Researcher: The target is a HEPN domain-containing protein from Thermoprotei.

Its sequence is: MGYEAWIKKALRYRDYAREDLINNRYDSAAFFAQQSVEFLLKGVLIKLTGSRPLTHSLSELLALLAKVLGVSVPEEAMRCAEALESHYIQARYPDARLNEYRKWEGEEAVKCMEALWEYVRQVAGGVA

The starting minibinder is: SKPAAFIASIPDRELKKKVTRFYIDVYKRYRAALIASGDKSKAGRAAMININTTLRETRAMLAALQ

A model of the two together, with the target as the first chain:
Amino acid sequence: MGYEAWIKKALRYRDYAREDLINNRYDSAAFFAQQSVEFLLKGVLIKLTGSRPLTHSLSELLALLAKVLGVSVPEEAMRCAEALESHYIQARYPDARLNEYRKWEGEEAVKCMEALWEYVRQVAGGVA
Amino acid sequence: SKPAAFIASIPDRELKKKVTRFYIDVYKRYRAALIASGDKSKAGRAAMININTTLRETRAMLAALQ
Repeated sequence: MGYEAWIKKALRYRDYAREDLINNRYDSAAFFAQQSVEFLLKGVLIKLTGSRPLTHSLSELLALLAKVLGVSVPEEAMRCAEALESHYIQARYPDARLNEYRKWEGEEAVKCMEALWEYVRQVAGGVA
Repeated sequence: SKPAAFIASIPDRELKKKVTRFYIDVYKRYRAALIASGDKSKAGRAAMININTTLRETRAMLAALQ
């Protein structure tokens, strides 16, 4: 199973999101924040279940992880997953929204990424 | 369906059952929410087909595991 490759990519994408935010690339920061969490959740789930989830829904992946581990998902973590998952489409495709990404959108995306990484560390820290 | 494909490749039988029950519960809630929304659009109808297909597949998988 290739879960390590997913974790390695998740870490790299987290670095990209942080760097893009610092350099005022808010659409890119939001995109990599979403990608980082998706790859993290998939990597952890591959290790725990032996199979790769196919969904791109962060809220589904997060709820599944919590179910597999027998833990709850804090309300803030679920809100972060729901907010962040929209960036998979909106930041990737220029015609998916009418406005350019603003600073606060990049900041919120990275903040949500960090919160979700912390939650995963708390509940599955031995995997990452 | 995506849930069924994921479930099918889980090696551990007890975990496979647990994940299958999870998806049945989730998709039952998706179905209820979609019905409550009153969404009659083409996208809503496609979503209902997908939800019902997923529920049929996961219920059959659970039955085979018991």

Modeller: All structures and outcomes here are computed predictions, and none has been tested by experiment.

Researcher: What does Phe6Met do in the binder's first helix?

Modeller: It is predicted to impair binding severely. Binder Phe6 nestles against target Thr49, Ser51, Arg52, Pro53 and Leu64, with a backbone hydrogen bond to Ser51. With methionine, the binder has no reliable placement, suggesting that a flexible hydrophobic chain cannot replace the ring.

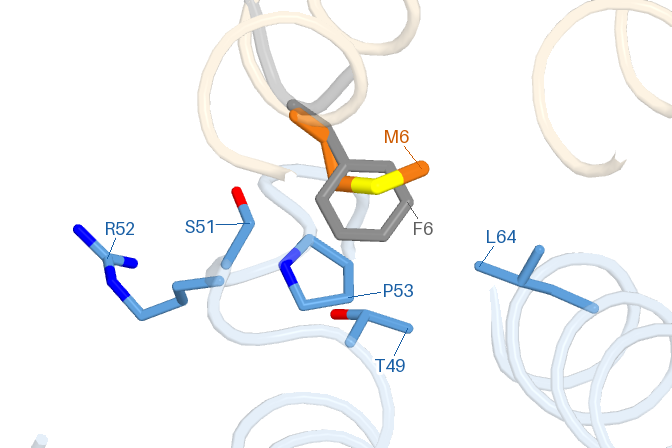
Phe6Met is overlaid on the parent pose near target Thr49, Pro53 and Leu64, with the old side chain gray, the new one orange and target residues blue. Each close-up shows one of several predicted models, with close polar atoms joined by dashes; only those that persist from model to model count as bonds in the text.

Researcher: And Phe6Ser at the same position?

Modeller: Computed binding goes down sharply, and the docking is again uncertain. Small, polar serine probably leaves the ring's space mostly empty.

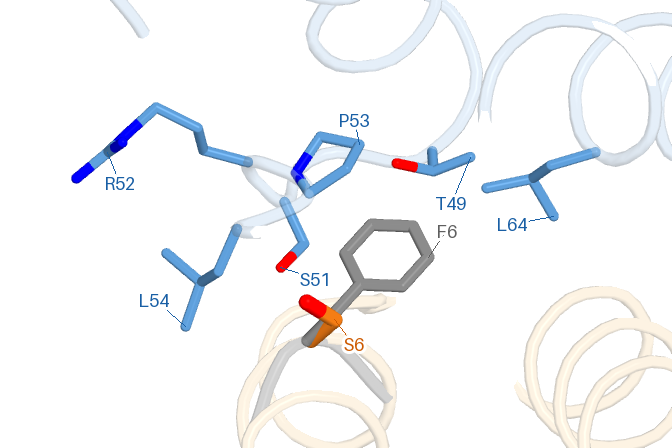
Phe6Ser is overlaid on the parent pose beside target Ser51, Arg52 and Pro53.

Researcher: How does Phe6Val compare with the parent sequence?

Modeller: It underperforms badly in silico, with no dependable bound arrangement. Valine is hydrophobic, but likely too short to span the surface phenylalanine covers. Phe6 stays.

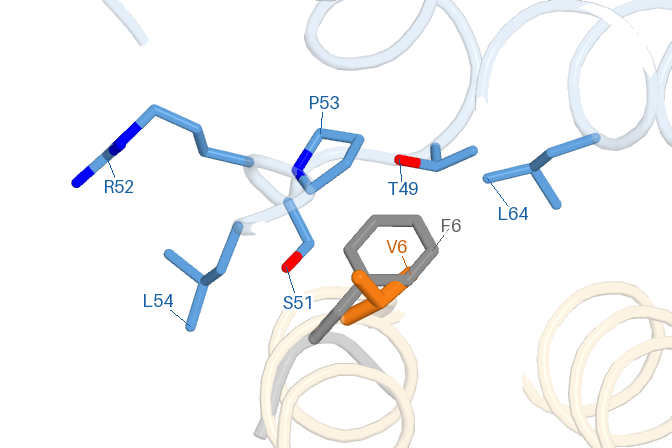
Phe6Val is superimposed on the parent pose with target Thr49, Pro53 and Leu64.

Researcher: What about Phe22Trp in the binder's second helix?

Modeller: This substitution is predicted to impair binding greatly. Phe22 rests against target Ala63, Leu64 and Lys67, whereas the tryptophan design cannot be placed with confidence. The larger double ring may fit poorly against that target helix.

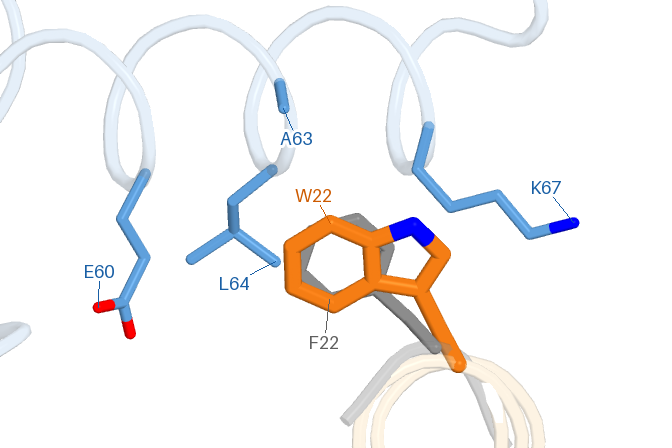
Phe22Trp is shown with target Ala63, Leu64 and Lys67.

Researcher: What happens with Val19Ser, a turn earlier?

Modeller: Computed binding drops steeply. Binder Val19 meets target Leu64, and serine would remove that hydrophobic pairing. That is an inference, since the new complex is too uncertain to read.

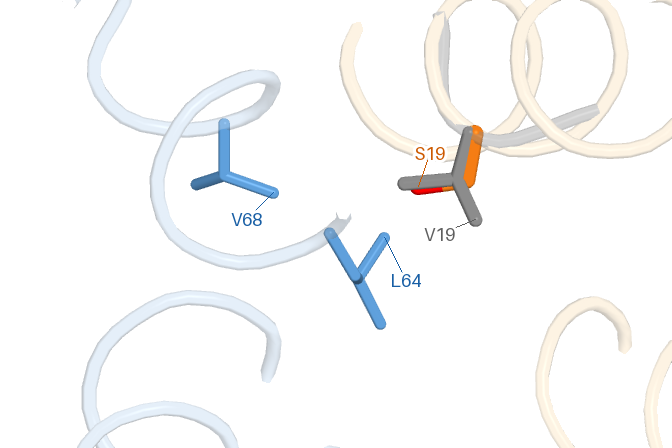
Val19Ser is laid onto the parent pose near target Leu64 and Val68.

Researcher: And Pro11Gln, in the loop between those binder helices?

Modeller: The design underperforms by a wide margin in silico, so the starting sequence remains the parent. Pro11 lies against target Gly50, and with glutamine no clear docking emerges. That small contact alone doesn't explain so large a loss.

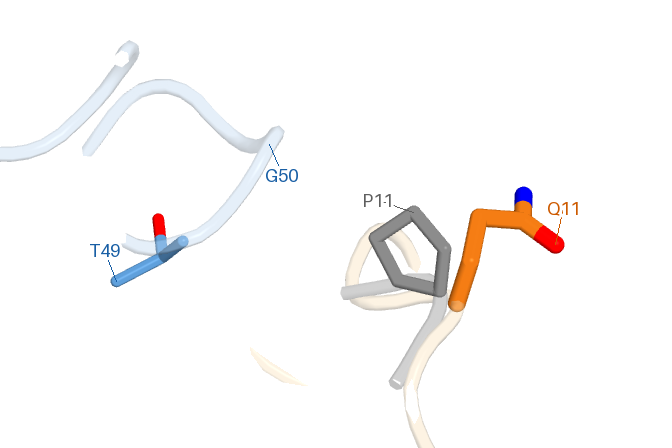
Pro11Gln is overlaid on the parent pose beside target Thr49 and Gly50.

Researcher: How does Phe22His fare?

Modeller: Computed binding goes far down, and no trustworthy arrangement replaces the contacts with target Ala63, Leu64 and Lys67. Histidine is smaller and more polar than phenylalanine. Taken with tryptophan, it suggests that ring size and hydrophobicity matter beyond simply being aromatic.

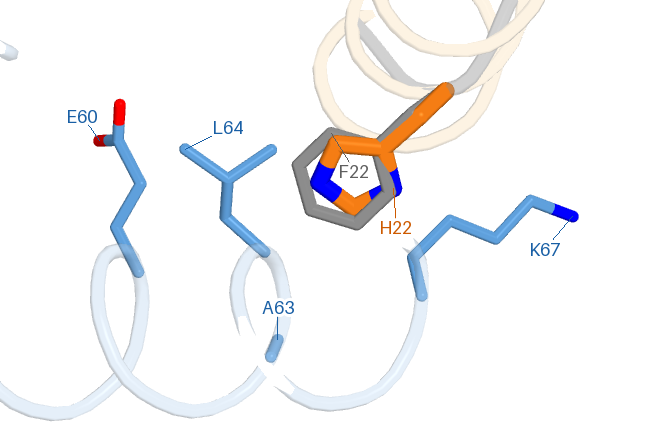
Phe22His is superimposed on the parent pose with target Ala63, Leu64 and Lys67.

Researcher: What does Ser9Gly do in the binder's first helix?

Modeller: It is predicted to improve binding greatly, and this design becomes the parent sequence. Serine and glycine both only graze target Gly50 and Ser51, so the contacts don't account for the gain. Losing the side chain might ease the approach to that target loop, or help the binder's backbone turn.

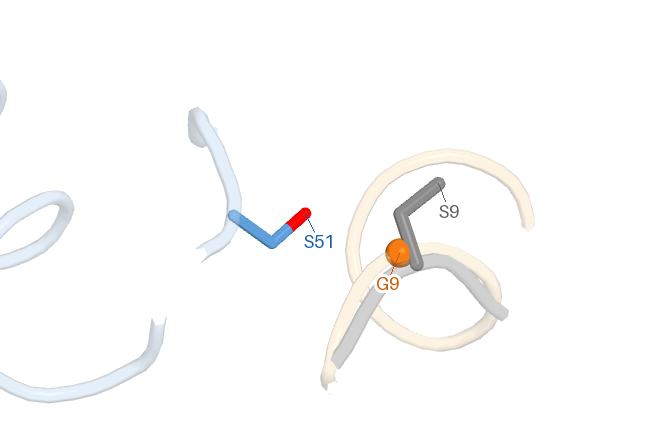
Ser9Gly is shown beside target Ser51.

Researcher: With Gly9 in place, what about Tyr23Lys in the second helix?

Modeller: It underperforms heavily in silico. Binder Tyr23 hydrogen-bonds to target Glu60 and leans on both Glu60 and Leu64. Lysine could in principle pair with the glutamate, but the design has no reliable placement. Positive charge seems a poor exchange for the ring and hydroxyl.

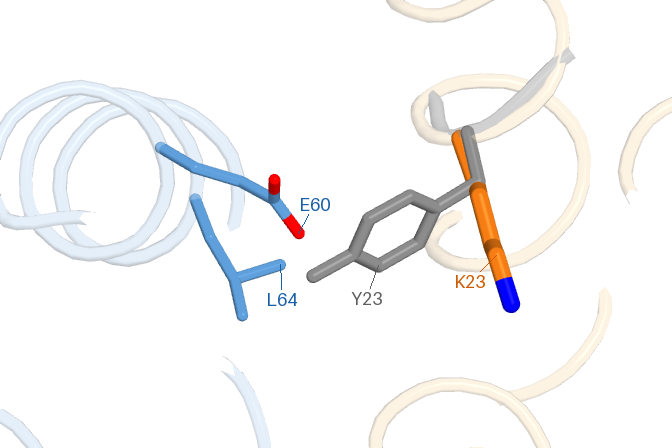
Tyr23Lys is laid onto the parent pose near target Glu60 and Leu64.

Researcher: And Val19His?

Modeller: It is predicted to impair binding strongly. Valine's contact with target Leu64 gives way to an ill-defined complex. Histidine is bulkier than valine and serine is smaller, but both are more polar, so this position probably prefers a compact hydrophobic group.

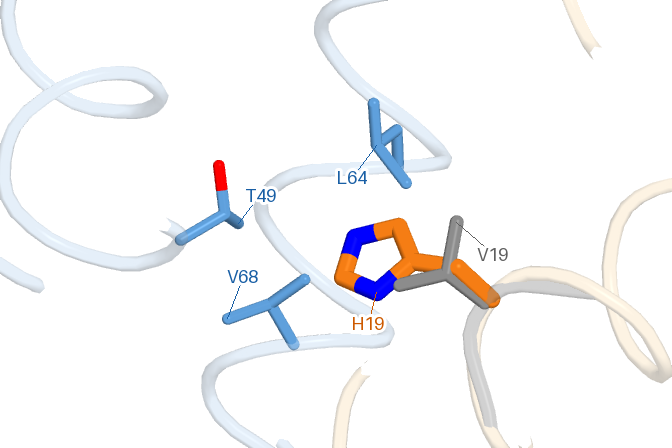
Val19His is overlaid on the parent pose with target Thr49, Leu64 and Val68.

Researcher: What comes of Val26Leu, farther along the second helix?

Modeller: Computed binding goes up. Binder Val26 has no lasting contact with the target, while leucine rests against Glu60. Its extra length plausibly closes the gap and extends the interface. Leu26 joins Gly9 in the parent sequence.

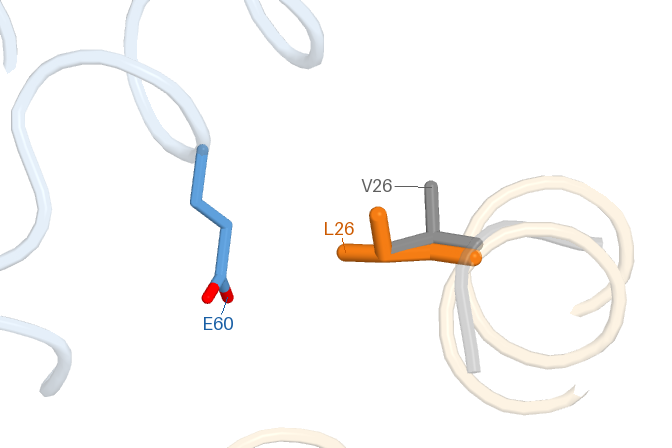
Val26Leu is shown with target Glu60.

Researcher: How does Tyr23Arg do on that parent?

Modeller: It underperforms badly in silico. In this parent, Tyr23 lies against target Glu60 and hydrogen-bonds to it, but with arginine the docking is unresolved. As with lysine, a long, positive side chain apparently cannot reproduce tyrosine's fit.

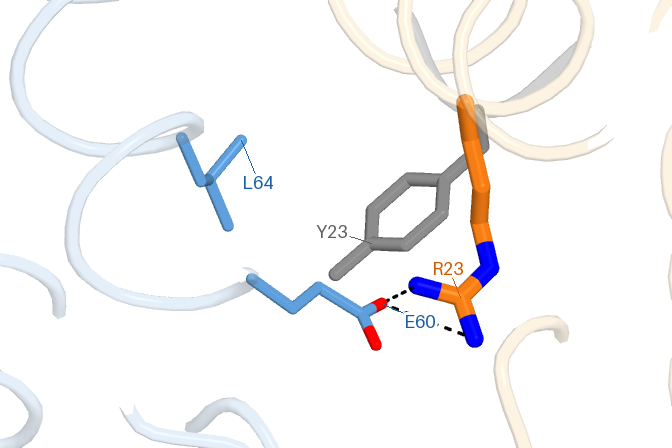
Tyr23Arg is shown near target Glu60 and Leu64.

Researcher: And the uncharged Tyr23Gln?

Modeller: Computed binding falls sharply. Glutamine only brushes target Glu60 and Leu64, and the hydrogen bond from position 23 is lost. Binder Tyr27 now touches Glu60 and hydrogen-bonds to it, but that does not appear to compensate. Tyr23 is kept.

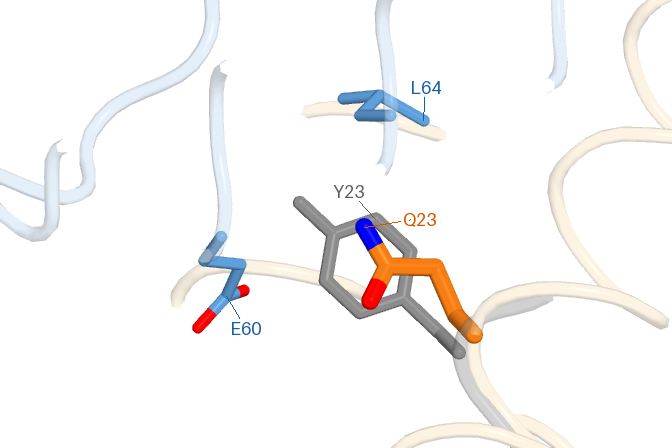
Tyr23Gln is shown beside target Glu60 and Leu64.

Researcher: Back in the binder's loop, what does Pro11Glu do?

Modeller: Computed binding is essentially unchanged, and the parent sequence keeps proline. Glutamate gives up the contact with target Gly50 and forms no steady replacement, so that contact looks dispensable here. Glutamine's large loss comes in a parent without Gly9 and Leu26, so either the side chain or the background could explain the difference.

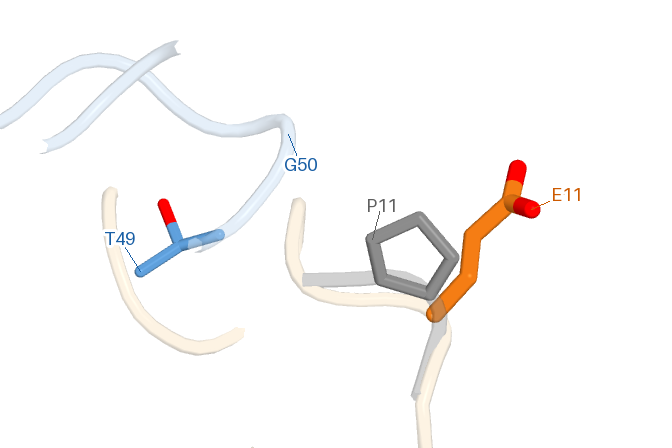
Pro11Glu is shown with target Thr49 and Gly50.

Researcher: What about Tyr30Arg in the second helix?

Modeller: This design outperforms the parent sequence in silico and replaces it. Binder Tyr30 hardly reaches target Glu60, whereas arginine forms a salt bridge with it. Opposite charges likely supply the gain, and here, unlike at position 23, arginine arrives without displacing a tyrosine that hydrogen-bonds to the target.

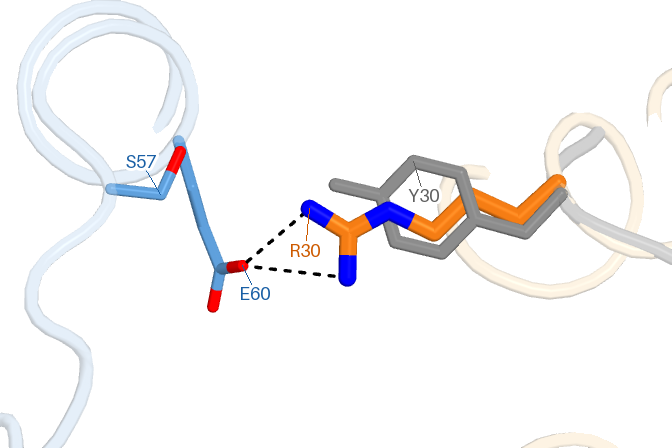
Tyr30Arg is shown near target Ser57 and Glu60.

Researcher: And Lys18Ile, earlier in that helix?

Modeller: Predicted binding holds about level, so Lys18 stays. The binder's lysine lies against target Lys67 and hydrogen-bonds to its backbone. Isoleucine retains the packing without the bond, which suggests that the bond adds little overall.

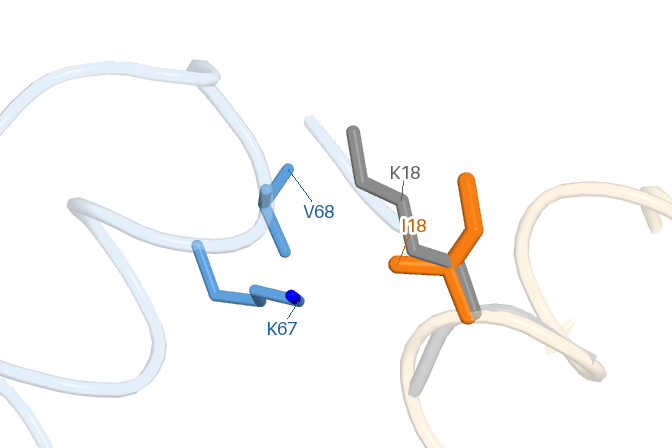
Lys18Ile is shown beside target Lys67 and Val68.

Researcher: What does Arg30Glu do?

Modeller: It is predicted to impair binding, and Arg30 is retained. The salt bridge to target Glu60 disappears, and the new glutamate makes no persistent target contact. Like charges may repel, which fits the idea that charge pairing helps at this position.

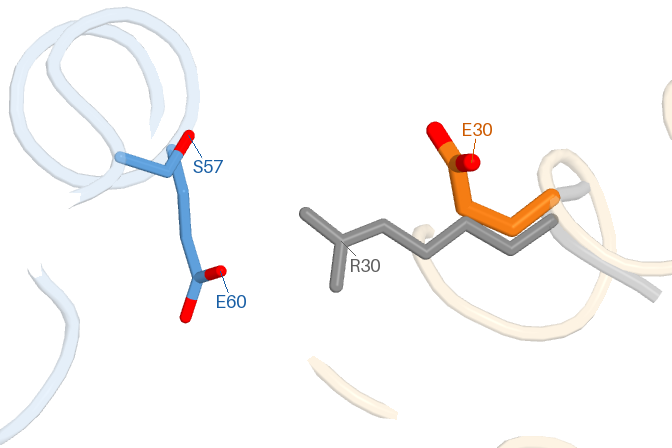
Arg30Glu is shown with target Ser57 and Glu60.

Researcher: Which design is best overall?

Modeller: The one carrying Ser9Gly, Val26Leu and Tyr30Arg. It far outperforms the starting sequence in silico, and its interface is predicted with confidence.

Its sequence is: SKPAAFIAGIPDRELKKKVTRFYIDLYKRRRAALIASGDKSKAGRAAMININTTLRETRAMLAALQ

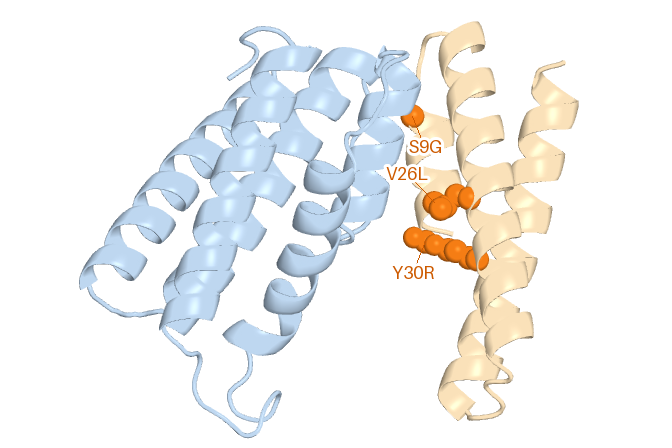
The whole final complex shows the target in pale blue and the binder in pale orange, with orange spheres marking Ser9Gly, Val26Leu and Tyr30Arg.

Researcher: What does this target want from a binder?

Modeller: The predictions favor a hydrophobic core around target Leu64. On the binder, that means phenylalanine at 6, which also covers target Thr49 and the adjoining loop, compact valine at 19, and phenylalanine at 22 against target Ala63 and Lys67. Glycine is favored over serine at binder position 9, for reasons that remain unclear.

Around target Glu60, they favor a hydrogen-bonding tyrosine at binder position 23, leucine's reach at 26 and arginine's positive charge at 30. Binder position 18 tolerates isoleucine, while the evidence at 11 is mixed.

They argue against removing the ring at 6, putting polar groups at 19, using a larger or more polar ring at 22, trading Tyr23 for a flexible polar or charged chain, and placing negative charge at 30.